User: The target is UPF0738 protein CWS01_01545, from Bacillaceae.

Target sequence: MNKKLQIIKAELMEKELILSVDQSIPFDHIKAAGQMLVDSDDISFIYLLETDDQYVYLVIAKEYWSEIKESKELGVPVYISNGSEKIALEQFLEELDYLIQNIEGNGNYGEEMEKAVEAAFIQK

Starting minibinder: RERLRVRPFGKIEDEEARELYEAVSAFLDYLFDRFGDRISEEEADKIQMFLDAIVMRHGLKIVRE

Predicted starting complex, target first:
């Protein structure tokens, strides 16, 4: 059973960040759970989406972190889009900030994840 | 038969993560020792999904072993 959703591209616009996913995925029964996790095995963040009684993991791979850092600095909302529909990722910035603070200087998440987060979001 | 366990991604370095690790480990050990032969794969999937939503914020994950 596939519980993961991959980002195809990230487009930072003047007023929002759009994270595109596969256009064949309907959004009718998807909603943002407002919660983010850390997957240190894949050096990624996970944003939780809900369908019916299951979670879907939106995988936020390291290759998209530069656009996400810029959206955080600009304070713009983040959406997922399948090309015709979009869903706001509620609490995205708040959850990201919480996790970055927890990861900084903390070996719980593994050395590689810690260094990747420091490089992408903390150090200049 | 496979069972669920909690594992860290790295080394547990703070008290909150250690307390969570110990509590979830004890819960899963009891659950699978006592009821493991009555837990379906679908139920184990749901348990893992909900626990991961809690523990993966703290450097932990749920695994099948």
């Amino acid at each position: 059973m596939n519980k993961k959703l991959q980002i195809i591209k990230a487009e930072l616009m003047e007023k929002e960040l759009i994270l595109s996913v596969d256009q064949s995925i309907p959004f009718d029964h998807i909603k943002a759970a407002g919660q983010m996790l850390v997957d240190s095995d894949d050096i990624s963040f996970i944003y939780l989406l809900e369908t019916d009684d299951q979670y879907v993991y939106l995988v936020i791979a390291k290759e998209y972190w530069s656009e996400i850092k810029e959206s955080k600095e600009l304070g713009v909302p983040v959406y997922i889009s399948n090309g015709s529909e979009k869903i706001a990722l509620e609490q995205f910035l708040e959850e990201l900030d919480y996790l970055i603070q927890n990861i900084e200087g903390n070996g719980n998440y593994g050395e590689e994840m810690e260094k990747a987060v420091e490089a992408a979001f903390i150090q200049k | 038969r496979e069972r669920l366990r909690v594992r860290p991604f790295g080394k547990i370095e703070d008290e909150e993560a250690r307390e969570l690790y110990e509590a979830v480990s004890a819960f899963l050990d009891y659950l699978f020792d006592r009821f493991g032969d009555r837990i379906s794969e679908e139920e184990a999937d749901k348990i893992q999904m909900f626990l991961d939503a809690i523990v993966m914020r703290h450097g932990l994950k749920i695994v099948r072993e």

Advisor: Every structure and effect on binding described here comes from computation, not experiment.

User: Binder Met56, in helix 2, rests against target Leu37 and Asp39 and forms a backbone hydrogen bond with Val38. Briefly: M56W and predicted binding?

Advisor: Impairs it greatly, leaving no reliable pose. The rigid indole probably cannot fit where flexible methionine lies against the target's strand. The starting design remains the template.

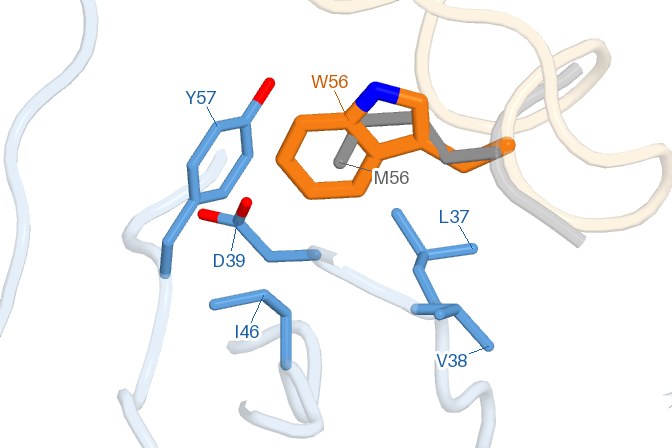
M56W by target Leu37, Val38 and Asp39, with the old side chain gray, the new one orange and target residues blue. The close-ups each come from a single predicted structure, whose polar contacts are dashed; only those that persist from model to model count as bonds in the text.

User: Binder Asp14, in a loop, hydrogen-bonds to target Asn106 and Asn108. Is the D14M variant predicted to improve on the template?

Advisor: No, a large step backward, with no dependable placement. Methionine likely forfeits those bonds while adding greasy bulk at a polar spot.

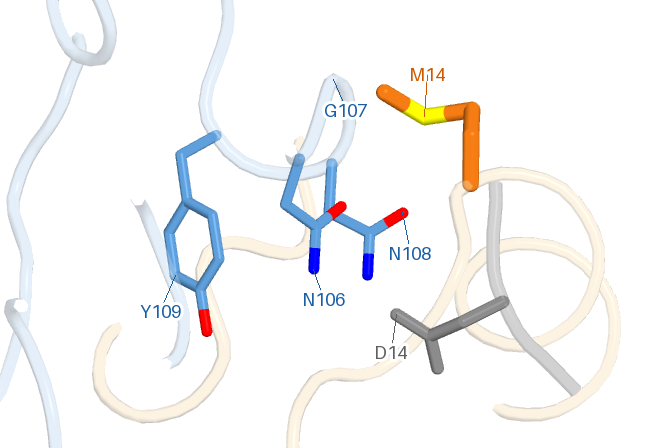
D14M, overlaid on the template's pose, near target Asn106 and Asn108.

User: Binder Phe9, in the same loop, lies against target Asp39, Ser40, Asp41 and Tyr109. What would you expect F9Y to do to binding strength?

Advisor: Probably strengthen it. The ring keeps the same neighbors, and its hydroxyl may suit their polar character, although no new bond appears. This variant becomes the template.

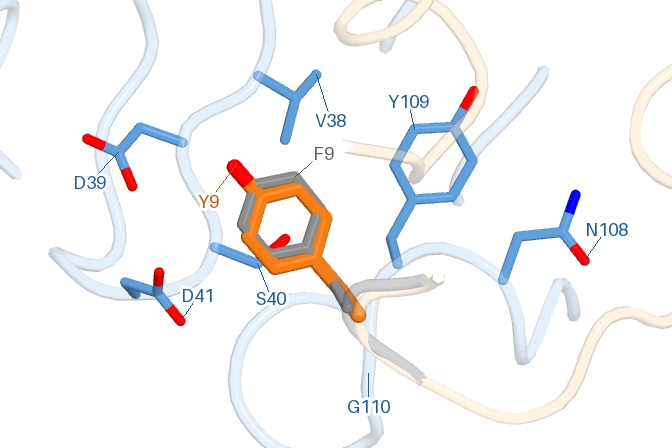
F9Y beside target Asp39, Ser40, Asp41 and Tyr109.

User: Binder Tyr9 covers that patch, Glu13 hydrogen-bonds to target Gly107 and Asn108, and loop residue His58 grazes target Tyr98, Asn108 and Tyr109. Y9R+E13G+H58F and predicted binding?

Advisor: Impairs it severely, and the binder's position becomes uncertain. Losing both the ring and the glutamate may loosen the loop, but the three effects cannot be separated.

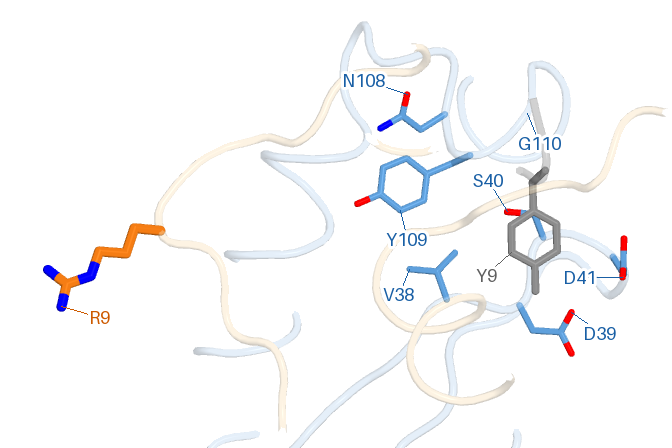
Y9R, overlaid on the template's pose, near target Asp41 and Tyr109.

User: Binder Glu13 bonds through its side chain to target Gly107's backbone, and through its backbone to Asn108. Is E13H a predicted improvement?

Advisor: No, a step backward. Histidine still touches target Gly107 and keeps the Asn108 bond, but the bond to Gly107 disappears, which may account for the cost in this template.

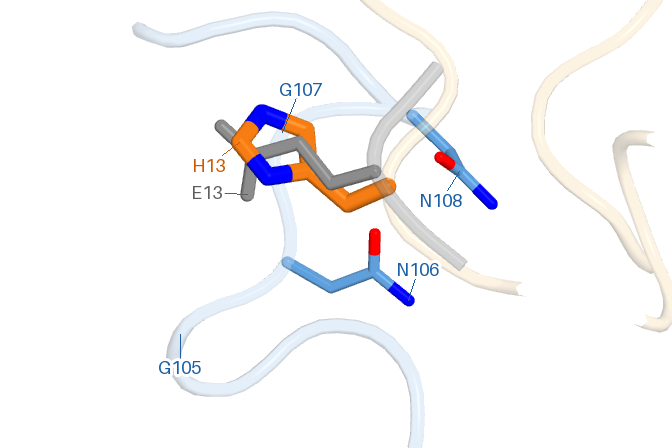
E13H beside target Gly107 and Asn108.

User: Binder Tyr9 and Met56 both meet target Asp39, while Asp52, in helix 2, only brushes target Leu37 and Tyr57. What do you expect of Y9G+D52Y+M56W?

Advisor: Probably far weaker binding, with no credible complex. M56W was as damaging alone, so this says little about the other substitutions.

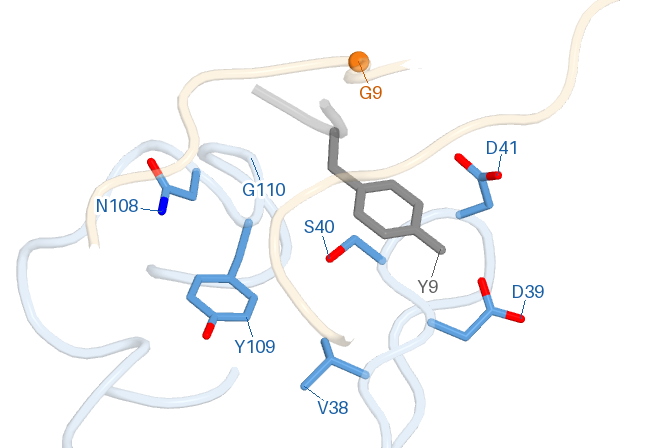
Y9G, overlaid on the template's pose, near target Ser40, Asp41 and Tyr109.

User: Binder Glu13 holds target Gly107, and Ala53 touches target Gln35 and Tyr55. Binder Arg57, just past helix 2, forms a salt bridge with target Glu95 and contacts Gln35, Met36, Leu37, Tyr98 and Tyr109. E13L+A53R+R57Q and predicted binding?

Advisor: Impairs it greatly, and no pose is trustworthy. Neutral glutamine cannot form the salt bridge, a plausible cause, though the other substitutions may contribute.

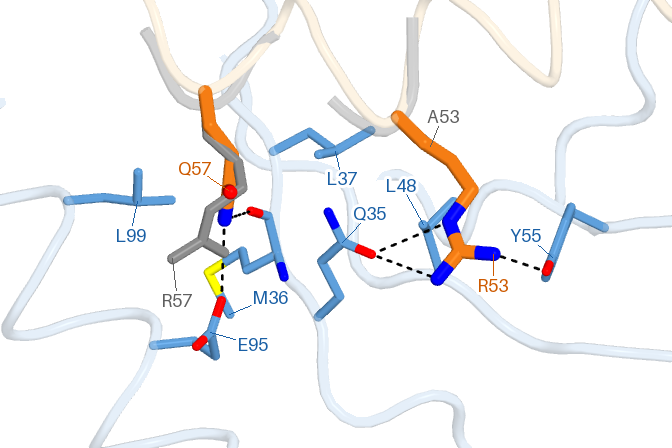
R57Q and A53R near target Gln35, Tyr55 and Glu95.

User: Binder Glu13 and Asp14 bond to the target's Asn106 to Asn108 stretch, which Ala17, in helix 1, hardly reaches. Is E13R+D14G+A17Q predicted to beat the template?

Advisor: No, a step backward. Binder Gln17 gains a hydrogen bond to target Asn108, but Arg13 lacks the bond to Gly107, Gly14 makes no lasting contact, and Lys11 loses its backbone bonds. Those losses seem to outweigh the gain.

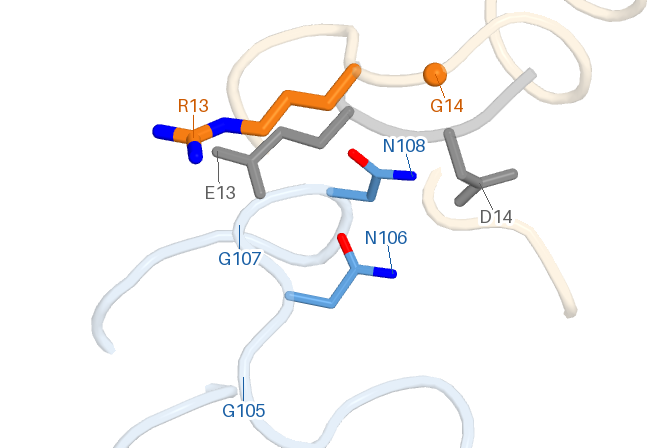
E13R and D14G beside target Asn106, Gly107 and Asn108.

User: Binder Lys11 pairs its backbone with target Gly107 and Asn108, and Ala53 sits against target Tyr55. What would you expect from K11F+A53R?

Advisor: Probably weaker binding. Binder Arg53 reaches target Leu48 and adds hydrogen bonds to Gln35 and Tyr55, and binder Asp52 bonds to target Tyr57, while Phe11 loses the Gly107 bond. Extra contacts need not help, and either substitution could be responsible.

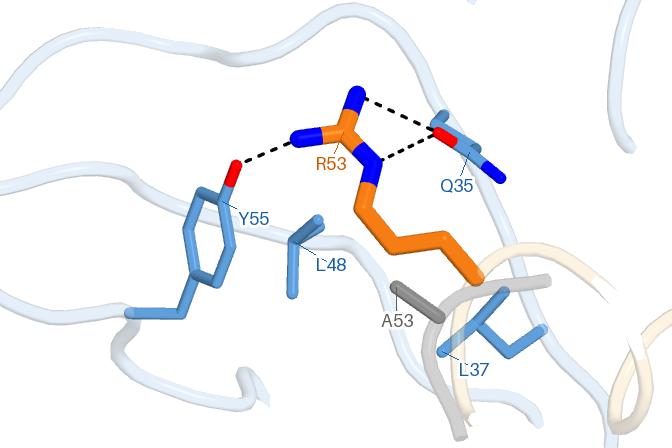
A53R among target Gln35, Leu48 and Tyr55.

User: Binder Tyr9 spans target Asp39 to Asp41 and Tyr109, while Met49, in helix 2, touches target Asn2, Gln54 and Tyr55. Y9H+M49F and predicted binding?

Advisor: Impairs it. Binder His9 loses both target aspartates, and Phe49 trades target Gln54 for Tyr57. The smaller ring may cover its patch less well, though neither change is isolated.

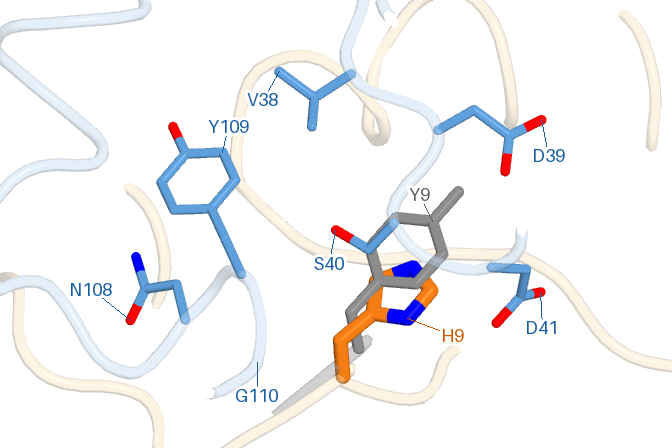
Y9H near target Ser40, Asp41 and Tyr109.

User: Binder Lys11 bonds to target Gly107 and Asn108, Ala17 skims Asn108, and Phe50, in helix 2, leans on target Tyr55. Is K11R+A17L+F50L a predicted improvement?

Advisor: No, roughly equal, so the template stays. Binder Leu17 settles against target Asn108, but Arg11 keeps only the Gly107 bond, Leu50 loses steady contact, and Glu13 and Asp14 each give up a bond. The gain may offset the losses, or these contacts may matter little.

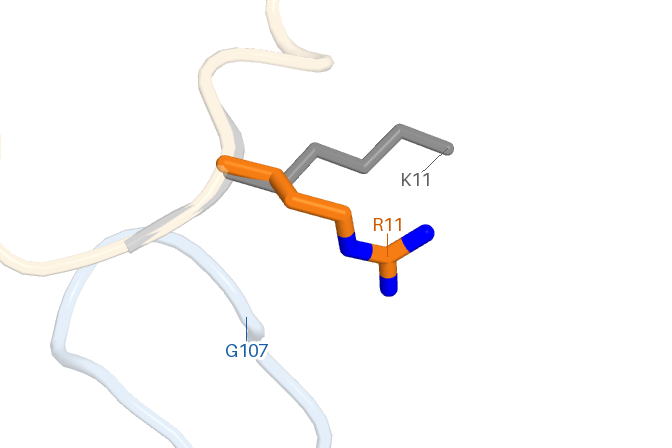
K11R beside target Gly107.

User: Starting again from binder Lys11, by target Gly107 and Asn108, and Met49, by target Asn2, Gln54 and Tyr55, what do you expect of K11P+M49E?

Advisor: Probably stronger binding, and both substitutions enter the template. Binder Glu49 hydrogen-bonds to target Tyr55's backbone, and Lys46 to target Asp53's. Pro11 keeps the Asn108 bond, while binder Gly10 switches from Asn108 to Gly107. Proline may stiffen the loop and glutamate may anchor the helix, but the credit cannot be divided.

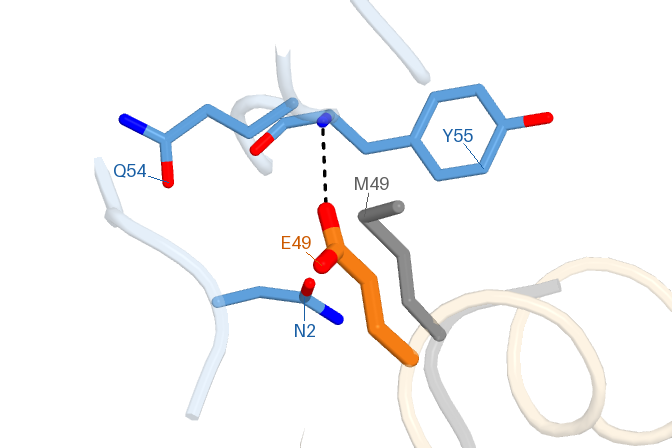
M49E beside target Asn2, Gln54 and Tyr55.

User: Binder Lys61, in strand 2, forms a salt bridge with target Asp41. K61N and predicted binding?

Advisor: Impairs it greatly, with no convincing pose. Short, neutral asparagine cannot replace the charge beside this acidic loop, although the bridge alone may not explain so large a drop.

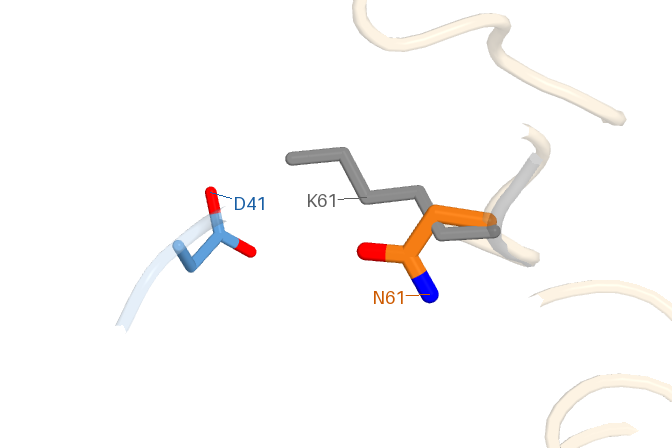
K61N, overlaid on the template's pose, near target Asp41.

User: Binder Arg57 pairs with target Glu95, lies against Gln35 and Tyr98, and bonds through its backbone to Tyr109. Is R57A predicted to be better?

Advisor: No, a large step backward, and the complex becomes unreliable. This substitution isolates the arginine, suggesting that its charge and long reach anchor the binder.

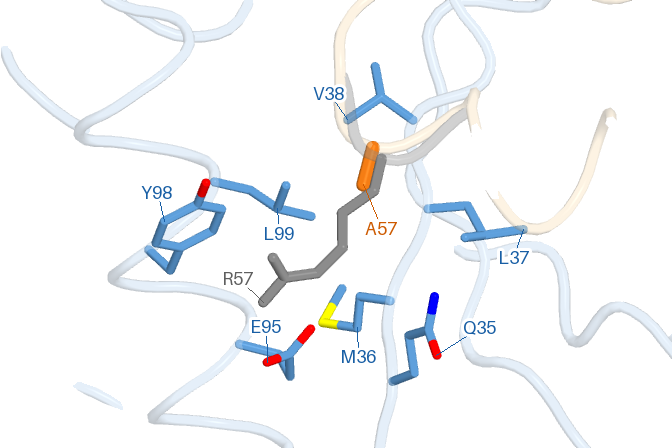
R57A, overlaid on the template's pose, near target Gln35, Glu95 and Tyr98.

User: Binder Glu49 touches target Asn2 and bonds to Tyr55's backbone. What would you expect E49W to do?

Advisor: Probably weaken binding. Tryptophan bonds to target Asn2 but leaves Tyr55. Binder Lys46 loses its bond, and Arg7 replaces Lys61 as the partner of target Asp41. A bulky ring seems a poor fit at this edge.

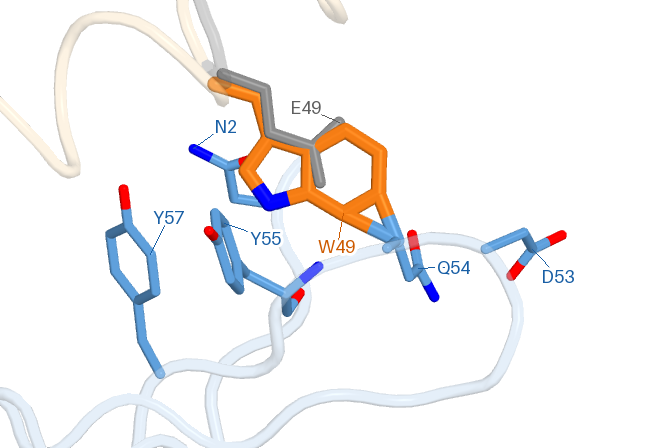
E49W near target Asn2 and Tyr55.

User: Binder Tyr9 now contacts target Ser40, Asp41, Asn108 and Tyr109, and Ala53 touches target Tyr55 and bonds to Gln35. Y9F+A53G and predicted binding?

Advisor: Impairs it. Binder Phe9 keeps the same contacts, Gly53 loses target Tyr55, and Lys46 loses its bond, though Arg57 regains one to target Met36. Both substitutions may cost something: tyrosine outdid phenylalanine earlier, and glycine tends to destabilize helices.

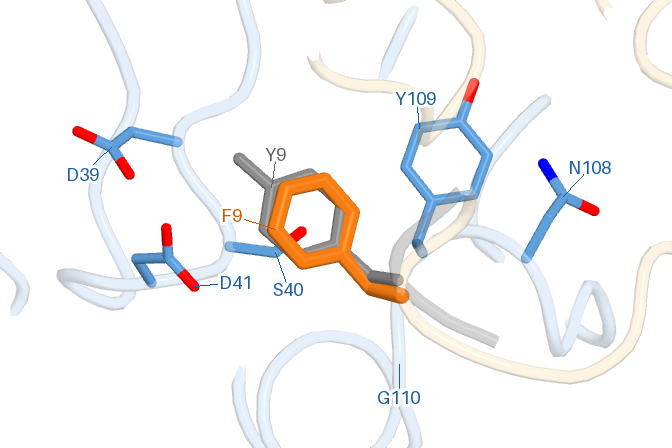
Y9F beside target Ser40, Asp41 and Tyr109.

User: Binder Ala17 only just reaches target Asn108. Is A17M a predicted improvement?

Advisor: No, roughly equal, and it is not kept. Methionine makes the same faint contact. Binder Glu13 loses its bonds to target Gly107 and Asn108, so they appear dispensable in this template.

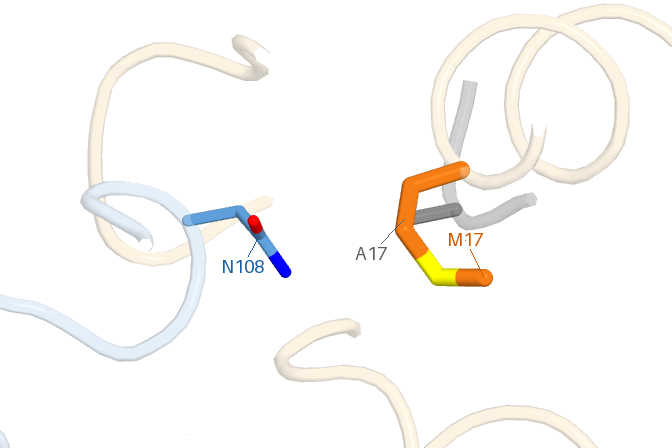
A17M near target Asn108.

User: Binder Glu13 bonds to target Gly107 and Asn108, Ala53 meets target Tyr55, and Met56 lies along target Leu37 to Asp39. What do you expect of E13D+A53M+M56F?

Advisor: Probably much weaker binding, with no well-defined pose. As with tryptophan, a ring at binder position 56 may crowd the target's strand, though the accompanying changes leave that uncertain.

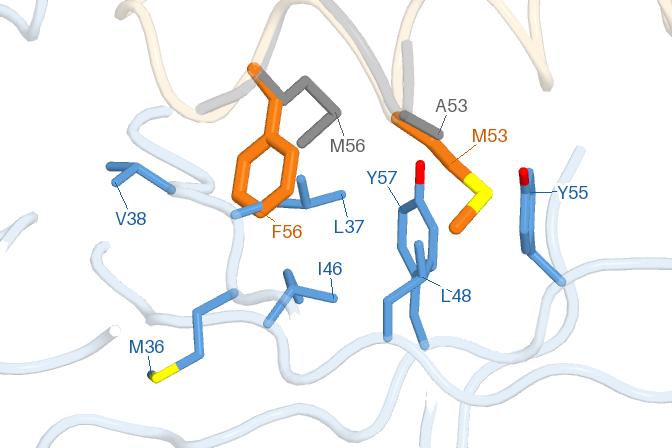
M56F and A53M, overlaid on the template's pose, near target Leu37, Leu48 and Tyr55.

User: Binder Pro8, in a loop, grazes target Asn108, His58 bonds to it through the backbone, and Ala53 contacts target Gln35 and Tyr55. P8A+A53V+H58R and predicted binding?

Advisor: Improves it, making this the template. Binder Ala8 nestles against target Asn108, Val53 gives up Gln35 but touches Leu48 as well as Tyr55, and Arg58 adds a hydrogen bond to Tyr98. Binder Pro11 gains contact with target Gly107, while Glu13 and Lys46 lose their bonds. Better hydrophobic filling and the new bond are plausible reasons, but neither is isolated.

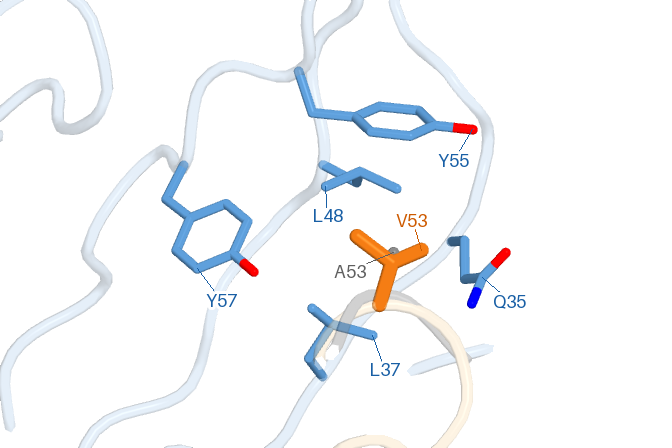
A53V near target Leu37, Leu48 and Tyr55.

User: Which design is best overall?

Advisor: That one, carrying P8A+F9Y+K11P+M49E+A53V+H58R. It is predicted to bind far better than the start, with a confidently modelled interface in which binder Tyr9 also hydrogen-bonds to target Asp41.

Final sequence: RERLRVRAYGPIEDEEARELYEAVSAFLDYLFDRFGDRISEEEADKIQEFLDVIVMRRGLKIVRE

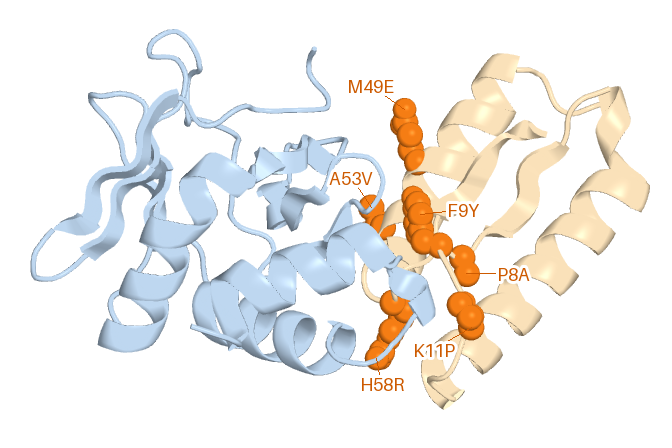
The whole final complex, target pale blue and binder pale orange, with side chains that differ from the start as orange spheres.

User: What does this target want from a binder?

Advisor: The predictions favor two gripping regions. In the first, binder residues 8 to 12 follow target Gly107 and Asn108, making backbone hydrogen bonds, with tyrosine at 9 against target Ser40, Asp41 and Tyr109. In the second, flexible methionine at binder position 56 lies along target Leu37 to Asp39, and arginine at 57 pairs with target Glu95.

Binder Val53, a compact hydrophobe against target Leu48 and Tyr55, and Arg58, reaching target Tyr98, are favored only as part of a combination, as are Ala8, Pro11 and Glu49. Binder Asp14 and Lys61 are worth keeping, since replacing either alone was very costly, although neither is a steady contact in the final model.

The predictions argue against rings at binder positions 49 and 56, histidine at 13, and shortening or neutralizing Arg57, while extra bulk at 17 brings no evident benefit.